Client: The target is a bacterial addiction module toxin of the HicA family: MPSINNISWKLFEKFVVHIGCVFVRQKGSHRMFFKSGLKQPIVIPCHSNKPLMPGVIRNNLKTLGMTPKEFLEIVRYL

The starting antibody Fv, numbered sequentially along each chain, is: VH: EVQLVQSGAEVKKPGESLKISCKGSGYDFASKWIGWVRQMPGKGLEWMGIIDLDDSDTRYSPSFQGQVTISADKSISTAYLQWSSLKASDTAMYYCARFRIFAGSYKFWGQGTLVTVSS VL: DIQMTQSPSSLSASVGDRVTITCRASQSIGMAVNWYQQKPGKAPKLLIYAIRVLNSGVPSRFSGSGSGTDFTLTISSLQPEDFATYYCQQSFDLPITFGQGTKVEVK

Here is the predicted structure of the unmutated complex.
């Protein structure tokens, strides 16, 4: 049962790749992805086995033009 | 609730200019991208481009680049589609729709604006 | 540009029939596939996004499936209000492209 409090960086990365984002580079512990139409890259911290902080997820979803509800609906099927 | 209201139907002659509008209302906390979609009589849907109402960042389909102008007026939440010189082949239904970048889907659509270009 | 090829272009069906519409992408597009219904004189209506997620208010008789390049919209038991034209659409990359449409007509 996915929750915004229980999303790993690997799961979030899988998600952005599946919607057409492409890996650009890694800077330190941050992996960066881009897709045509985005205002800024998607930035995913990759240094922890802990779930991503919800604020990180919400900021990236805002860049994607996506609500947390829509995200959780999609993630259930990954 | 997001609503998109388009300007009324247009009957024009070849060579005339035209600017049609798409006014948005309601709350949208995700994005303010508006897309334009053409549908020629009896034909399918064709993506023309998208514009961000907040900063007018505009992306065109290669098929429509240089053929139309997509613009916006943020102060009235309105996107525009504009021709400097209409052709008979521009006769079509034109839809605006709220674009969701992540899925690239169009959830909210205007009612359409029929443009008829004839001599 | 990513091309979306729908089949069939049209089909005749009766109320209660199971209807299957397919869409093939010219390259792998992950989960970036959406489906729309359009009735004459009306704007398209989003049915399904991300291959299989039903949009709010869409009846459960509609389902989506597929992966890679091959995707399917299924109507498990056709209802009178389902006679319409259906479009697939990819959003993996710009330009956004639609399939040519599938008209579902009464038999």

Consultant: All structures and binding effects here are computed predictions, not laboratory measurements.

Client: What does LC Tyr49Trp + LC Phe92Ala do?

Consultant: It gives a predicted loss. Framework position 49 trades target Ile74 for Ile19, while CDR-L3 position 92 gives up target Ile19 and Gly20 and only grazes Ser36. The binder shifts, and LC Met31 loses its backbone hydrogen bond to target His18. New packing by HC Ile101 apparently cannot compensate, though neither mutation can be blamed alone.

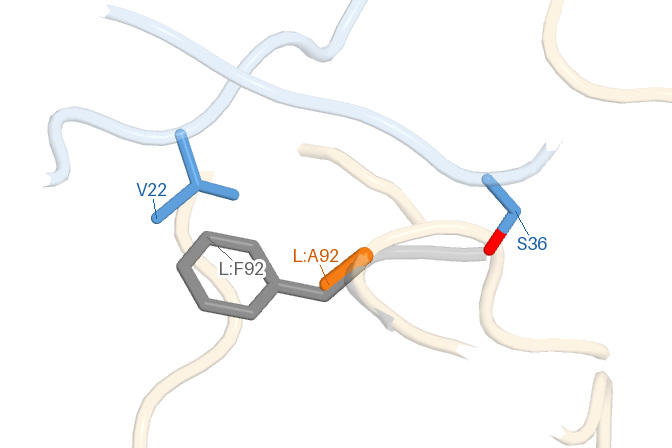
LC Phe92Ala near target Val22 and Ser36, with the old binder overlaid on the new pose; the old side chain is gray, the new orange and the target's residues blue. Only one of the repeated predictions is pictured each time, with dashes for its possible hydrogen bonds; only those that persist from model to model count as bonds in the text.

Client: And LC Gly30Gln, in CDR-L1?

Consultant: The predicted loss is large. The glycine just brushes target His18, and with glutamine no reliable binding arrangement emerges. The loop may need glycine's small size or backbone freedom.

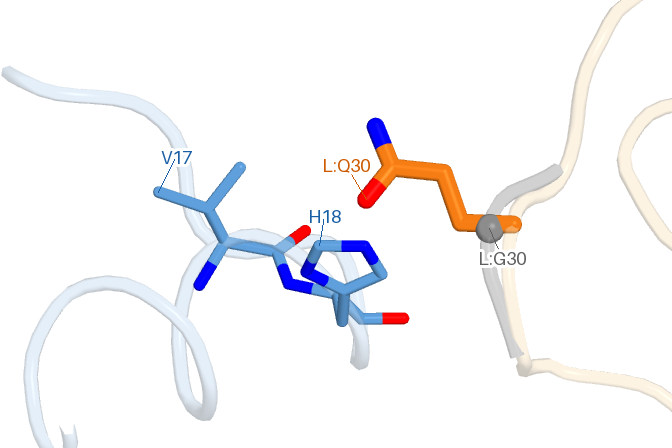
LC Gly30Gln beside target Val17 and His18.

Client: How about HC Asp55Gln, in CDR-H2?

Consultant: That is a predicted loss. The aspartate forms a salt bridge with target Lys39, whereas neutral glutamine holds no lasting contact. HC Asp54 picks up a bridge, but HC Trp33 and Asp52 stop packing against the lysine. Negative charge seems useful at this particular spot.

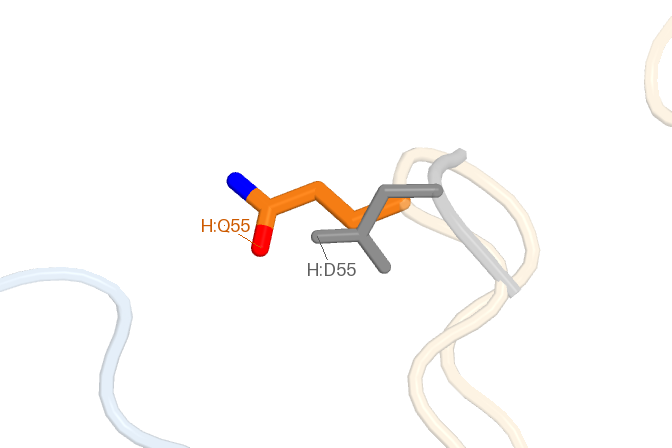
HC Asp55Gln, with the old binder overlaid on the new pose and no target residue near enough to draw.

Client: What about HC Arg59Ser, in the same loop?

Consultant: A large loss is predicted. The arginine lightly touches target Ser36, Gly37 and Leu38, and the serine variant cannot be placed with confidence. Such faint contacts do not explain so big an effect.

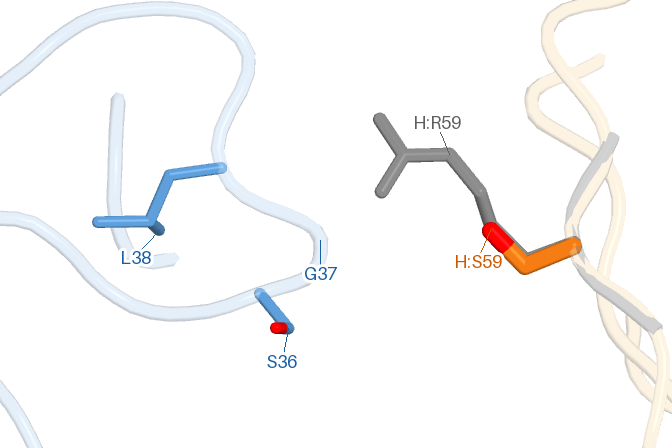
HC Arg59Ser, overlaid on the earlier pose, with target Ser36, Gly37 and Leu38.

Client: How does HC Phe102Lys + LC Ala50Pro fare?

Consultant: It brings a large predicted loss, with no dependable model of the complex. Phe102 in CDR-H3 had packed against target Leu64 and hydrogen-bonded to it backbone to backbone, while Ala50 in CDR-L2 rested on target Ile74. A charge among hydrophobic residues could be costly, as could proline's backbone constraint.

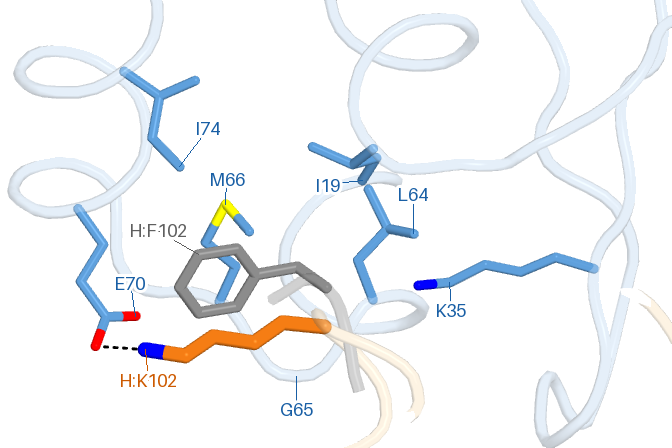
HC Phe102Lys amid target Ile19, Lys35, Leu64, Met66 and Ile74.

Client: And HC Ala103Val, in CDR-H3?

Consultant: This gives a predicted gain and becomes the best design so far. Alanine has no persistent target contact, while valine just reaches target Ile74. Extra hydrophobic bulk may fill a gap, though the contact is too light to be a firm explanation.

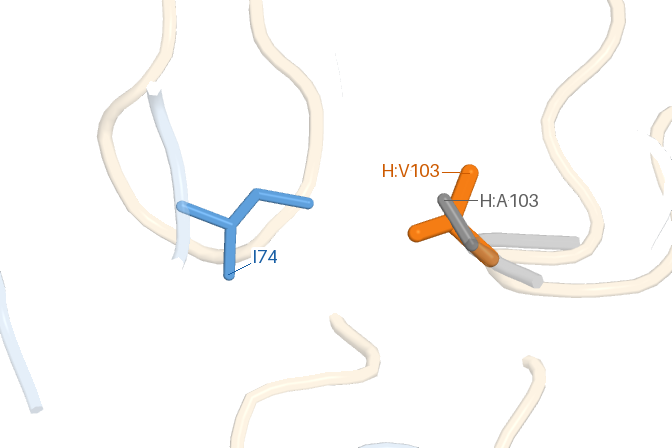
HC Ala103Val beside target Ile74.

Client: What happens with HC Trp33Ser + LC Phe92His?

Consultant: The pair produces a predicted loss. Tryptophan in CDR-H1 lies against target Lys39, and serine loses that contact. Histidine keeps target Gly20 but not Ile19, which LC Met31 also releases. Both mutations remove hydrophobic surface, so either could be responsible.

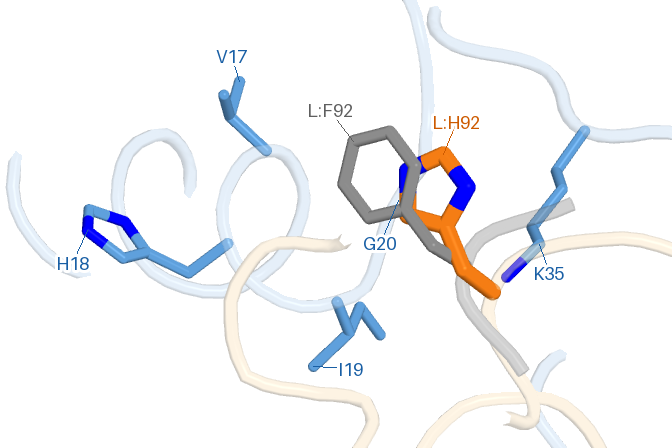
LC Phe92His near target His18, Ile19, Gly20 and Lys35.

Client: And LC Phe92Asn alone?

Consultant: The outcome is a predicted loss. Packing against target Ile19 and Gly20 gives way to a backbone hydrogen bond with target Lys35. This single mutation suggests that the ring's packing is worth more than that bond.

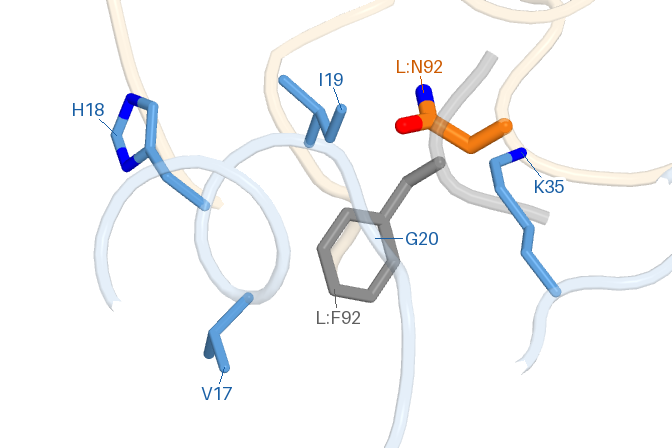
LC Phe92Asn near target Ile19, Gly20 and Lys35.

Client: What about LC Ile29Arg + LC Phe92Leu?

Consultant: Together they yield a predicted loss. Position 29 in CDR-L1 skims target His18 with either side chain. Leucine keeps target Ile19 and Gly20 and adds the backbone bond to Lys35, but LC Met31 lets go of Ile19. The arginine might disturb its loop, or leucine might fit less well.

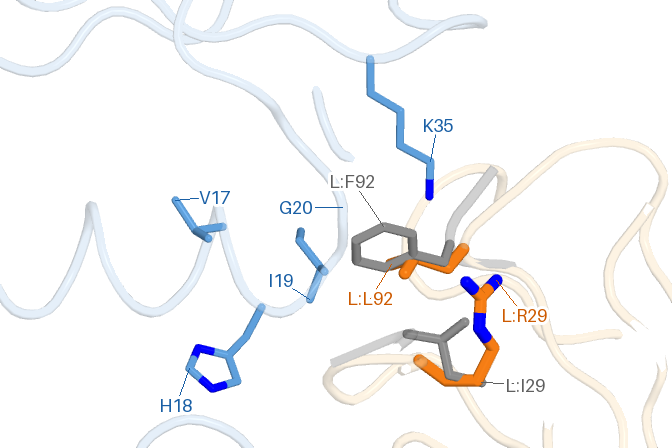
LC Ile29Arg + LC Phe92Leu near target His18, Ile19, Gly20 and Lys35.

Client: Does LC Leu94Val, in CDR-L3, matter?

Consultant: Predicted binding is essentially unchanged, so leucine stays. Both side chains only graze target Ser36, and added packing of HC Asp57 against target Lys39 brings no clear benefit.

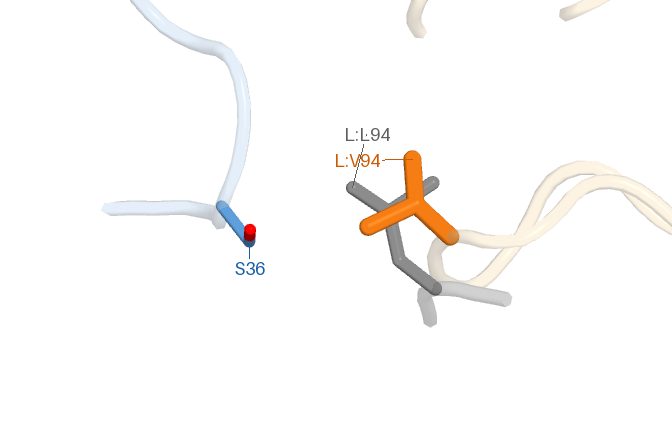
LC Leu94Val beside target Ser36.

Client: And HC Ile101Val, in CDR-H3?

Consultant: The prediction is about level, and isoleucine is kept. It brushes target Lys35, Gly37 and Leu64, while valine settles against Gly37. Either branched hydrophobic side chain seems adequate.

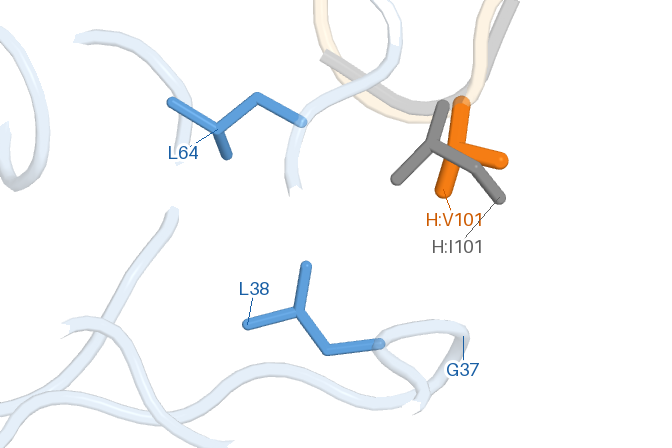
HC Ile101Val near target Gly37, Leu38 and Leu64.

Client: How about HC Asp57Glu + LC Phe92Leu?

Consultant: They result in a predicted loss. Glutamate preserves the CDR-H2 salt bridge to target Lys39. Leucine touches target Gly20 and makes the backbone bond to Lys35, but both it and LC Met31 lack packing on Ile19. Both Leu92 variants loosen contact with Ile19, which casts suspicion on leucine without isolating it.

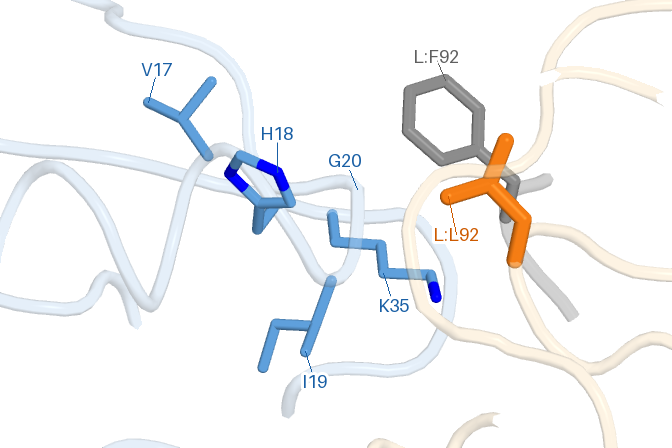
LC Phe92Leu near target Ile19, Gly20 and Lys35.

Client: What does HC Asp52Phe, in CDR-H2, do?

Consultant: It earns a predicted gain and is now the best design so far. Aspartate both packs against target Lys39 and forms a salt bridge with it; phenylalanine keeps only the packing. HC Phe102 also gains contact with target Ile19. With HC Asp55 and Asp57 still supplying charge, a ring against the lysine's hydrocarbon stem may be more useful than another acid.

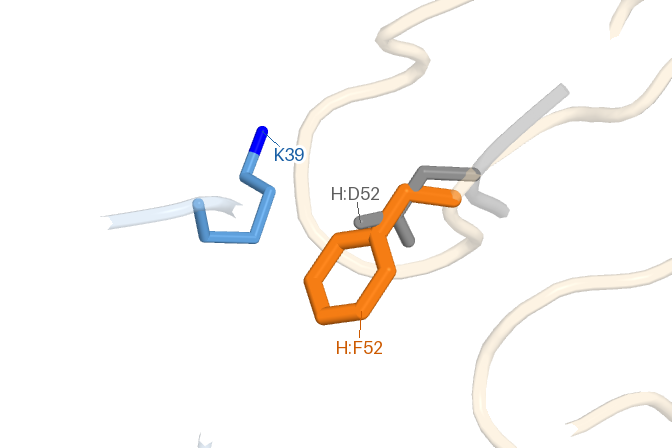
HC Asp52Phe beside target Lys39.

Client: And HC Phe102Val + LC Met31Ile?

Consultant: A predicted gain makes this the best design so far. Valine retains target Ile19, Leu64 and Met66 but leaves Lys35. Isoleucine in CDR-L1 drops target Ile74 while keeping His18, Ile19, Leu78 and the backbone bond to His18. New hydrogen bonds join HC Arg100 to the target Gly65 backbone, and the HC Ile101 backbone to target Lys35. The smaller valine may let CDR-H3 seat better, but the credit belongs to the pair.

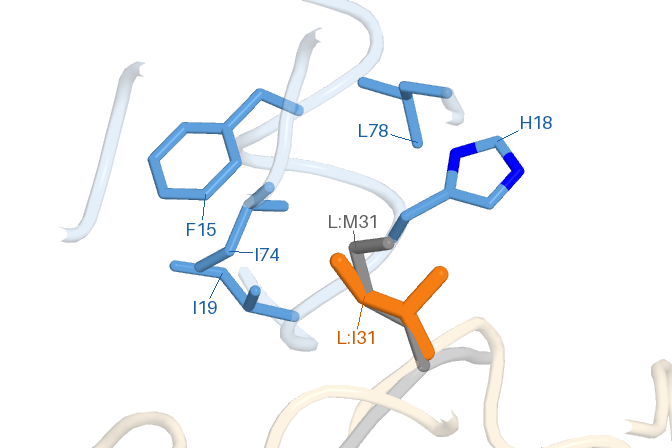
LC Met31Ile among target Phe15, His18, Ile19, Ile74 and Leu78.

Client: What about LC Leu94Lys?

Consultant: The model predicts a large loss. Lysine brushes target Gly37 as well as Ser36, but the new hydrogen bonds from HC Arg100 and Ile101 vanish, along with Ile101's packing on target Lys35. Since valine is tolerated here, length or positive charge near this lysine-bearing target loop may be the problem.

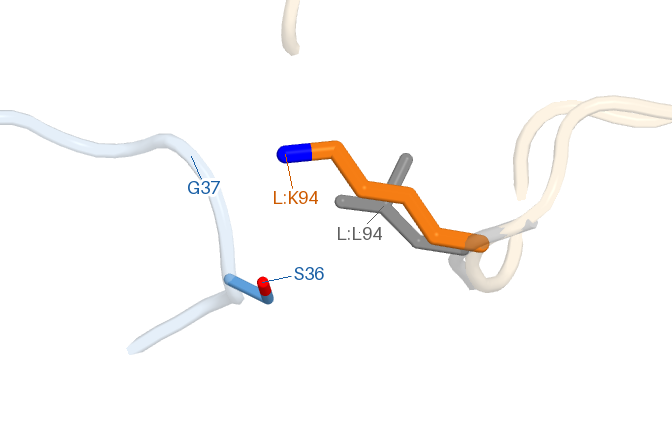
LC Leu94Lys beside target Ser36 and Gly37.

Client: And HC Phe52Asp + HC Val102Phe?

Consultant: Restoring these starting residues causes a large predicted loss. Aspartate regains its salt bridge to target Lys39. Phenylalanine spreads onto target Lys35, Gly37 and Leu38, leaving Met66 to HC Val103. The same CDR-H3 hydrogen bonds disappear, and HC Trp33 comes off target Gly37. The ring may crowd that loop, although the two mutations' effects cannot be separated.

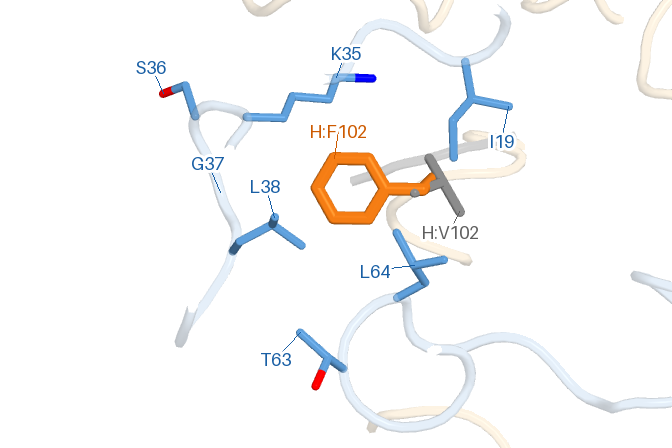
HC Val102Phe among target Ile19, Lys35, Gly37, Leu38 and Leu64.

Client: Which design is best overall?

Consultant: The one carrying HC Asp52Phe + HC Phe102Val + HC Ala103Val + LC Met31Ile. It shows a large predicted gain over the start, with a confidently modelled interface: VH: EVQLVQSGAEVKKPGESLKISCKGSGYDFASKWIGWVRQMPGKGLEWMGIIFLDDSDTRYSPSFQGQVTISADKSISTAYLQWSSLKASDTAMYYCARFRIVVGSYKFWGQGTLVTVSS VL: DIQMTQSPSSLSASVGDRVTITCRASQSIGIAVNWYQQKPGKAPKLLIYAIRVLNSGVPSRFSGSGSGTDFTLTISSLQPEDFATYYCQQSFDLPITFGQGTKVEVK

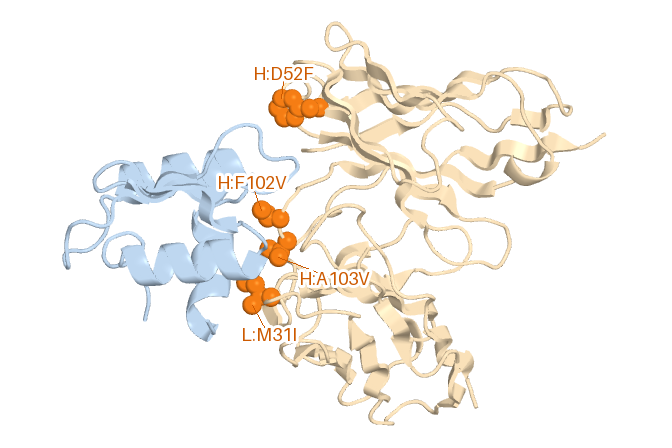
The final complex, with the target pale blue, the binder pale orange and side chains differing from the start as orange spheres.

Client: So what does this target want from a binder?

Consultant: The predictions favor hydrophobic cover for target Ile19, Leu64, Met66, Ile74 and Leu78. Branched side chains at HC 102, HC 103 and LC 31 suit that surface, along with LC Phe92 on target Ile19 and Gly20, and LC Tyr49, Ala50 and Val53 on Ile74.

For target Lys39, they favor a ring at HC 52 alongside acids at HC 55 and 57. HC Trp33, Arg59 and Ile101 and LC Ser91 hydrogen-bond to the target loop from Lys35 to Gly37, while positively charged HC Arg100 and Lys107 pair with target Glu70.

The predictions argue for keeping LC Gly30 and HC Arg59 despite their faint starting contacts, and against lysine at LC 94, neutral glutamine at HC 55 or trading away the LC Phe92 ring. Lysine at HC 102 and proline at LC 50 are disfavored at least in combination.